Side-chain replacements in a minibinder against a DUF2505 protein

The target is a DUF2505 domain-containing protein from Pseudomonadota.

Target sequence: MTDAMLKRQERHEFSKPVGLVVACWTDEAFLAGMMEAQGSRDVSVTVERPEPGQIHVAITRQVPVKAPALIRSVIGSWLNLTQNDIWQQHADGSWTAVRNAKPKGLAAEGAAQITLAPSSDDATQCEAQISVSSRAPMVADMVEKLMLEDSTKLLLEEFAWIDTHG

Starting binder sequence: SDDDLTDEQIEARKPAIYTVLYVFIGRLIGKYGEDNFNEEAVEDDLREFLNEMFSPEEAEELMRQFFRIRRYQARKRAQQ

Here is the predicted structure of the unmutated complex.
Amino acid sequence: MTDAMLKRQERHEFSKPVGLVVACWTDEAFLAGMMEAQGSRDVSVTVERPEPGQIHVAITRQVPVKAPALIRSVIGSWLNLTQNDIWQQHADGSWTAVRNAKPKGLAAEGAAQITLAPSSDDATQCEAQISVSSRAPMVADMVEKLMLEDSTKLLLEEFAWIDTHG
Amino acid sequence: SDDDLTDEQIEARKPAIYTVLYVFIGRLIGKYGEDNFNEEAVEDDLREFLNEMFSPEEAEELMRQFFRIRRYQARKRAQQ
């Protein structure tokens, strides 16, 4: 089977306990503030805790389309993006998240798997694998490359936001 | 060839066209930067991009579909 998706790994260390990192990454106001500061509008964050050690984050937002007016007359000035993160605590104190993200109206979608492990009482090691896939005929590889670059940038911004506002 | 598509047929064509446009936007950002687009050259840039990526016949059809969707979107905005 040919590779139907493109993947990238990112690593980061937070100088914060793992519980604080998760609290930041699952807080409605913290996430909405981050996304609004990054230029999103109509941000909606819903957090549910269906059982101990499991957190579901559902996000909808509009991200601006940076394109010429002629192109925006077809695709619009704002792209609707949905994202769902499912966080799970493990017995060793680590947390994992599975993220699914979908831009509305594009033949592409993204995912991430995030692992947070305590590296000390006051530090957390993050490993994230980002993956993207597209079924668009003839352009899938280029779409995947561009979407992976955008998704990586957003993840690095999340790391920085938690570092500075957490 | 057929310009009398239903709304449903036009909507079904959007994901492929939008995805091609997403790639084109990436090309333009690489060429001009996010805030320095040459608005007067965009149509010519799009035609050049499509002819680079597709056959001449496919590129012309994609240009026709681009403007068909543009007219459709304008009609929908006027109805709201």
């Amino acid at each position: 089977m040919t590779d139907a998706m493109l993947k990238r790994q990112e690593r980061h260390e937070f100088s914060k306990p793992v519980g604080l990192v998760v609290a930041c990454w699952t807080d409605e106001a913290f996430l909405a503030g981050m996304m609004e500061a990054q230029g999103s509008r109509d941000v909606s964050v819903t957090v549910e805790r269906p059982e101990p050690g499991q957190i579901h984050v559902a996000i909808t937002r509009q991200v601006p389309v940076k394109a010429p007016a002629l192109i925006r007359s077809v695709i619009g000035s704002w792209l609707n993006l949905t994202q769902n993160d499912i966080w799970q605590q493990h017995a060793d104190g680590s947390w994992t998240a599975v993220r699914n993200a979908k831009p509305k109206g594009l033949a592409a979608e993204g995912a991430a798997q995030i692992t947070l492990a305590p590296s000390s009482d006051d530090a957390t090691q993050c490993e994230a694998q980002i993956s993207v896939s597209s079924r668009a005929p003839m352009v899938a590889d280029m779409v995947e490359k561009l979407m992976l670059e955008d998704s990586t940038k957003l993840l690095l911004e999340e790391f920085a936001w938690i570092d500075t506002h957490g | 060839s057929d310009d009398d598509l239903t709304d449903e047929q036009i909507e079904a064509r959007k994901p492929a066209i939008y995805t091609v446009l997403y790639v084109f936007i990436g090309r333009l950002i690489g060429k001009y930067g996010e805030d320095n687009f040459n608005e007067e050259a965009v149509e010519d840039d799009l035609r050049e991009f499509l002819n680079e990526m597709f056959s001449p016949e496919e590129a012309e059809e994609l240009m026709r579909q681009f403007f068909r969707i543009r007219r459709y979107q304008a009609r929908k905005r006027a109805q709201q």

All structures are predicted, and each effect on binding is a computed assessment of those models, not a measurement.

The first trial makes the replacements V20R/E39Q in the binder, and the modelled interface is essentially unchanged. Arg20 still meets target Val139. Gln39, on the second helix, keeps glutamate's contact with target Pro68 and its hydrogen bond to the Ala69 backbone, so that bond appears not to need a charge.

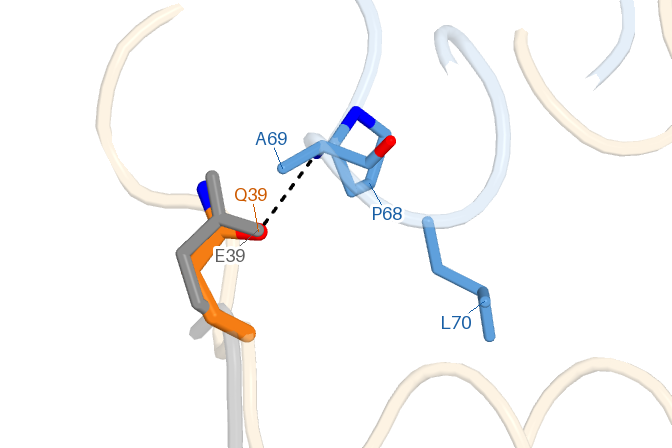
E39Q beside target Pro68, Ala69 and Leu70, with the old side chain gray, the new one orange and the target's residues blue. Here and below, any dashes link polar atoms that lie close in one sampled model; the text counts only contacts that most of the models share.

V20W/F37L/R70M is predicted to be tolerated, without gain. Trp20 stays against target Val139. In the loop after the first helix, Leu37 gives up target Lys66 but still covers Ala67 and Pro68. Met70, on the third helix, retains target Val74 while losing Leu70 and the hydrogen bond to Ser73.

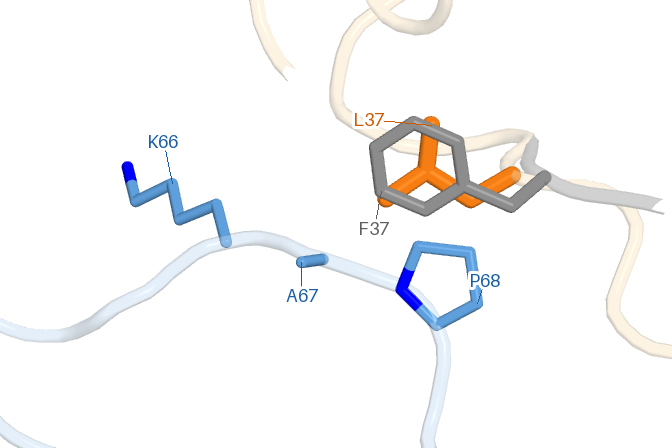
F37L with target Lys66, Ala67 and Pro68.

With Y18F/V20L/R27Y, the modelled interaction is about as strong as before. Lacking a hydroxyl, Phe18 loses the hydrogen bond to the backbone of target Val74, yet still lies against Val74 and Ile75. Leu20 only grazes target Val139, and position 27 has no lasting contact either way.

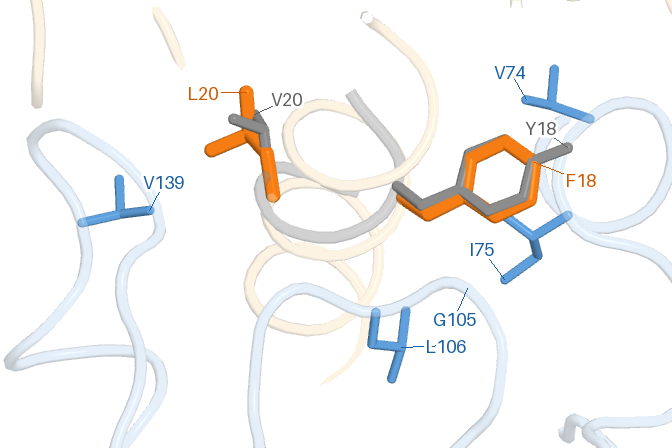
Y18F and V20L with target Val74, Ile75 and Val139.

Y18L/M53K/F67H also has a neutral predicted effect. Leu18 reaches target Ile75 but not Val74, and His67 loses a marginal contact with target Leu70. Lys53, on the second helix, meets target Met142 as methionine did, perhaps through its aliphatic stem.

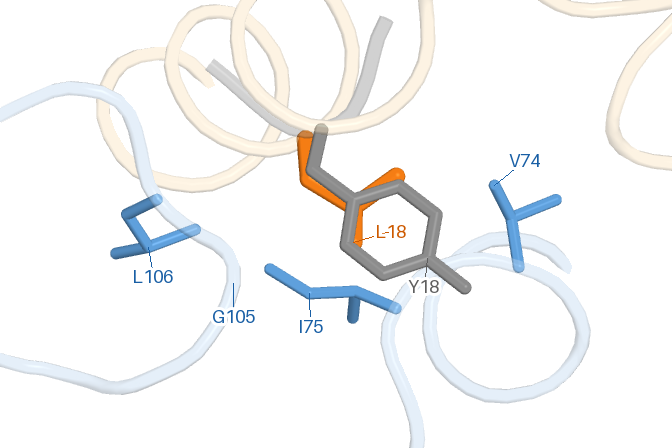
Y18L near target Val74 and Ile75.

Under A16E/Y18F/G26A, all on the first helix, the modelled interface improves, and this design becomes the parent, the basis for further replacements. Glu16 reaches target Met138, where alanine made no lasting contact. Ala26 turns a glancing approach to target Leu146 into nonpolar packing, and alanine generally favors a helix more than glycine does. Phe18 again gives up the hydrogen bond. Its earlier appearance in a neutral trial points toward the other replacements, but none is isolated.

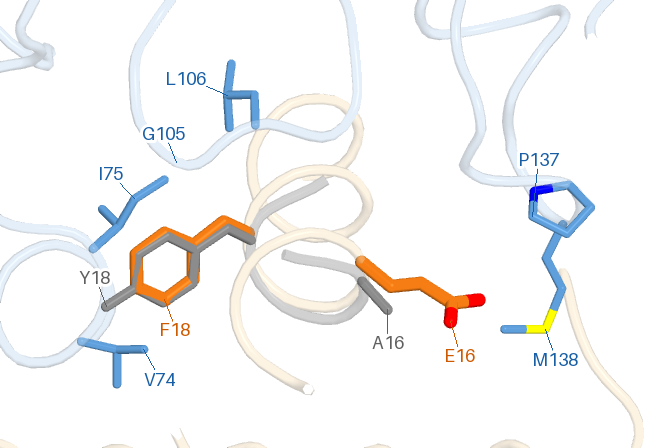
Y18F and A16E with target Val74, Ile75, Pro137 and Met138.

V23I/A26S/E39D leaves the modelled interaction level with the parent's. Ile23 keeps target Val139, Met142 and Val143 but loses Leu146, which the small Ser26 still touches. The shorter Asp39 loses the hydrogen bond to target Ala69, suggesting that this bond is dispensable.

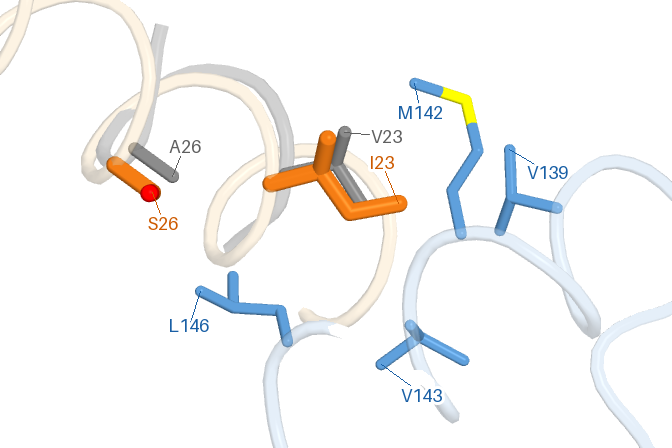
V23I and A26S with target Val139, Met142, Val143 and Leu146.

E34D/E39V/R70V is predicted to destabilize the complex. In the loop, Asp34 preserves the salt bridge to target Lys66 but not the accompanying packing. Val39 leaves the interface, and Val70 keeps only target Val74. Similar losses at positions 39 and 70 were absorbed before, so the cost may lie in their combination or at position 34.

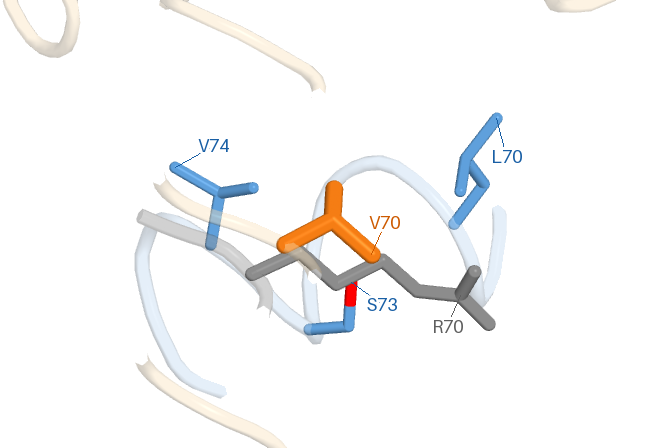
R70V with target Leu70, Ser73 and Val74.

With F24A/F37H, the modelled interaction gets weaker. Ala24 cannot reach target Ile71, and the more polar His37 abandons target Lys66, Ala67 and Pro68. Binder Glu39 also loses its hold on Pro68 and Ala69. Both phenylalanines plausibly help seat this largely nonpolar stretch of the target.

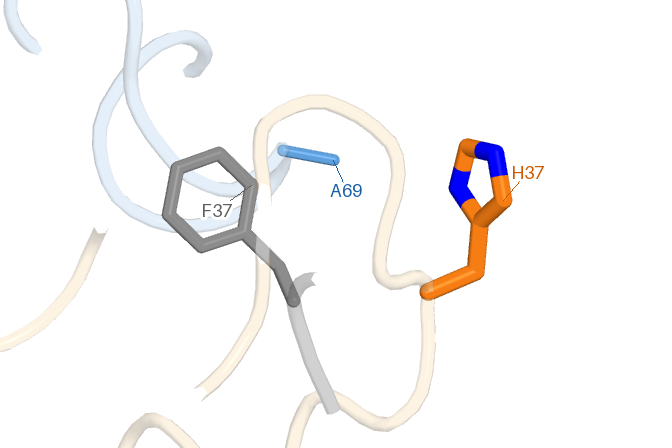
F37H near target Ala69, with the old binder laid onto the new pose.

The modelled interface deteriorates under V23Q/L28I/I69V. Gln23 retains target Met142 and Leu146 but loses Val139 and Val143, and its amide may suit these hydrophobic surroundings poorly. Nearby, binder Tyr22 loses target Val143 and Met147. Ile28 and Val69 keep their respective contacts with target Pro68 and Val74.

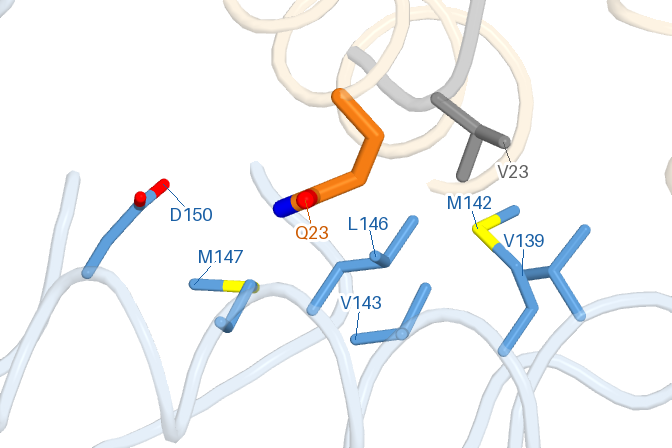
V23Q with target Val139, Met142, Val143 and Leu146.

P15I/I25Y/R70H is predicted to be severely damaging. Ile15 nevertheless settles more closely against target Gly105, Leu106 and Ala107, and His70 keeps the hydrogen bond to target Ser73, though not the packing with Leu70 and Val74. Tyr25 leaves target Ile71 for Val65 and Lys66, hydrogen-bonding to the Lys66 backbone. The new contacts evidently do not compensate, and the ring may fit poorly where isoleucine sat.

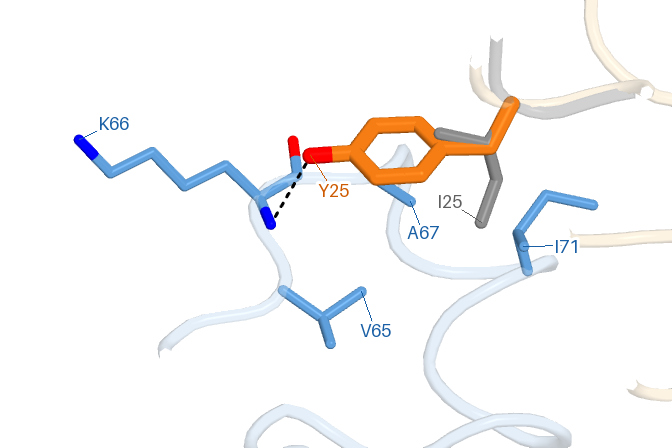
I25Y with target Val65, Lys66, Ala67 and Ile71.

K14I/F24L/L28A makes the modelled interaction much weaker. Position 14 only skims target Gly105, before and after. Leu24 loses target Ile71, as alanine did, and Ala28 falls short of Pro68. Hydrophobic character alone seems insufficient here without the size and shape to reach the target.

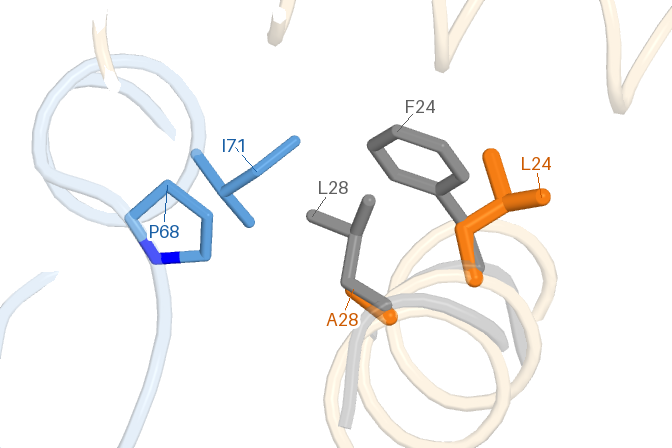
F24L and L28A with target Pro68 and Ile71.

L28V/F37R/V42S is predicted to destabilize the complex greatly. Val28 still meets target Pro68, but Arg37 loses all of phenylalanine's contacts. On the second helix, Ser42 only brushes target Leu70, whereas valine touched Pro68, Leu70 and Ile71. Charged and polar groups probably make poor substitutes in this hydrophobic cluster.

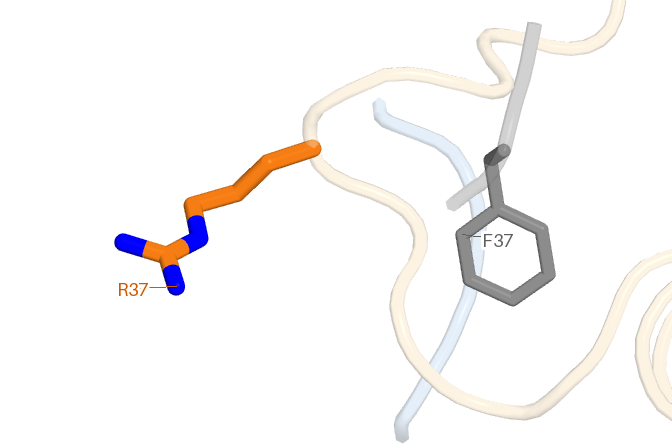
F37R, with the old binder laid onto the new pose and no target residue close enough to be drawn.

For F37Y/M53D, the prediction is little change. Tyr37 keeps only target Pro68, and Asp53 remains beside target Met142. Leucine and tyrosine at position 37 both preserve the Pro68 contact in tolerated designs, whereas histidine and arginine lose it in poorer ones, suggesting that it is this residue's key contact.

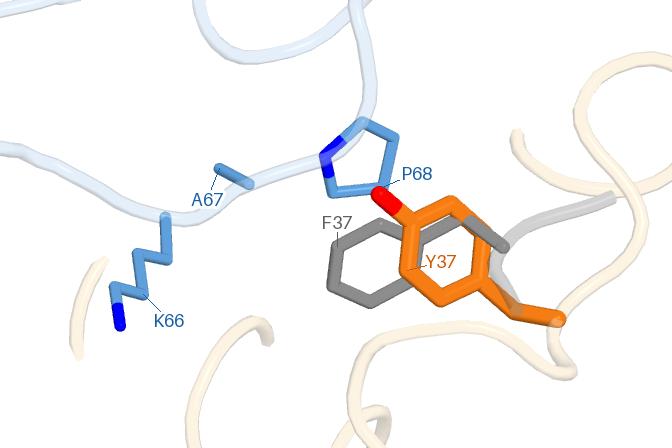
F37Y with target Lys66, Ala67 and Pro68.

Under I25L/E34W/F54Y, the modelled interface deteriorates sharply. Leu25 retains target Ala67 and Ile71, and Tyr54, in the loop after the second helix, adds target Val139 to Met138. Trp34 touches target Lys66 but cannot form the salt bridge. That loss may contribute, as may the separation of binder Tyr22 from target Val143 and Met147, but the contacts do not explain so large a decline.

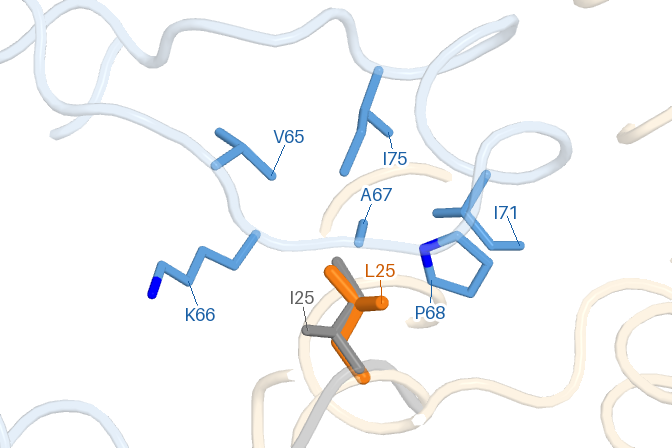
I25L with target Ala67, Pro68, Ile71 and Ile75.

L21Y/F54Y/R77T is predicted to be neither advantageous nor damaging. Tyr21 takes over leucine's contacts with target Val74 and Ile75, while Thr77, on the third helix, loses the hydrogen bond to the backbone of target Ser73. Tyr54 stays on target Met138, and its acceptance here shifts suspicion for the preceding decline toward I25L or E34W.

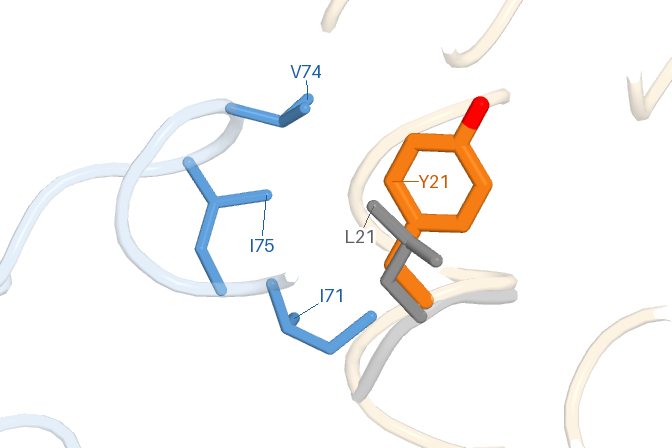
L21Y with target Ile71, Val74 and Ile75.

V20I/M53L is predicted to stabilize the complex, and this design becomes the parent. Ile20 and Leu53 keep the same target partners, Val139 and Met142, while binder Glu16 shifts from target Met138 to Pro137. A closer nonpolar fit is possible, but both positions have also accepted charged residues, and the contacts do not reveal the source of the gain.

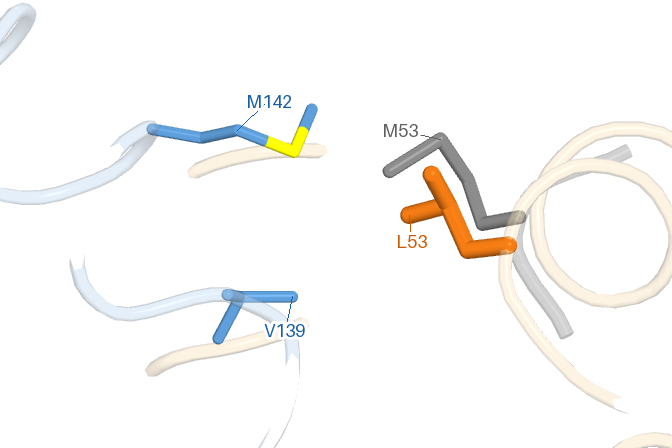
M53L with target Val139 and Met142.

With V23P/R70A, the modelled interaction holds steady. Pro23 retains target Met142 and Val143, and binder Tyr22 picks up the Leu146 contact it loses. Proline usually strains a helix, so this tolerance deserves caution. Ala70 gives up the hydrogen bond to target Ser73 and most of its packing, arguing that arginine is not essential.

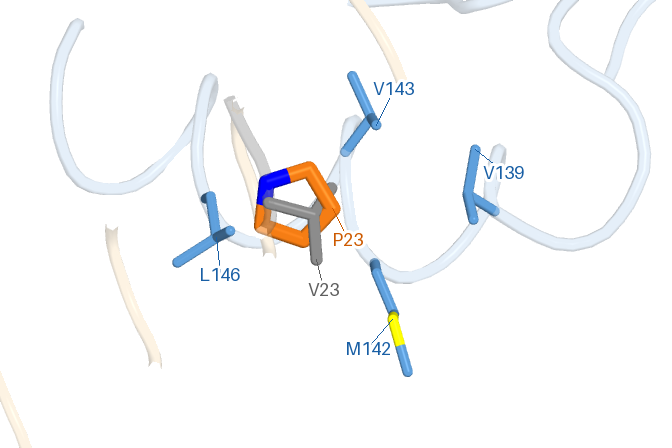
V23P with target Val139, Met142, Val143 and Leu146.

The best design overall carries A16E/Y18F/V20I/G26A/M53L and has a confidently predicted interface that improves on the starting one.

Final binder sequence: SDDDLTDEQIEARKPEIFTILYVFIARLIGKYGEDNFNEEAVEDDLREFLNELFSPEEAEELMRQFFRIRRYQARKRAQQ

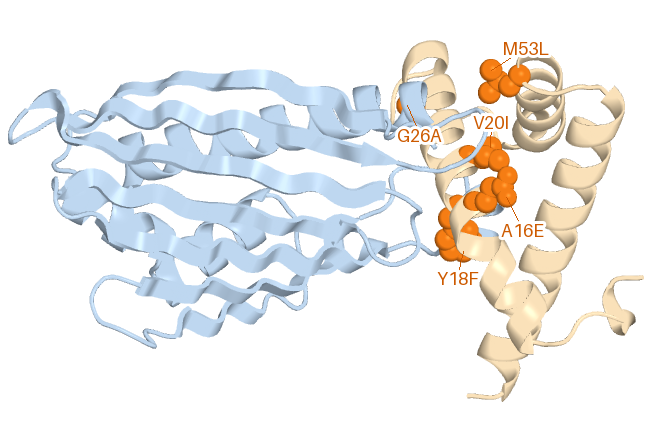
The final complex, with the target pale blue, the binder pale orange and the side chains that differ from the start as orange spheres.

The predictions favor hydrophobic coverage of two target surfaces. Around target Pro68 and Ile71, they favor binder Phe24, Ile25, Leu28 and Val42, with phenylalanine, leucine or tyrosine at 37, and Glu34 paired with target Lys66. Every design altering 24, 25, 28, 34 or 42 fares worse in the models, although always with other replacements present. Binder Phe18, Leu21 and Phe66 extend the coverage to target Val74.

Along target Val139 to Met147, the predictions favor a compact nonpolar residue at binder position 23 and a small one at 26, with Ile20 and Leu53 in the best combination, though these two positions are permissive. Binder Thr19 and Tyr22 supply packing and hydrogen bonds to the target's Ala107 backbone and Asp150, respectively, but neither is tested by replacement. The hydrogen bonds from binder positions 18, 39, 70 and 77 each appear expendable. The models argue chiefly against shrinking the side chains around target Pro68 and Ile71, and against putting glutamine at binder position 23, histidine or arginine at 37, or serine at 42.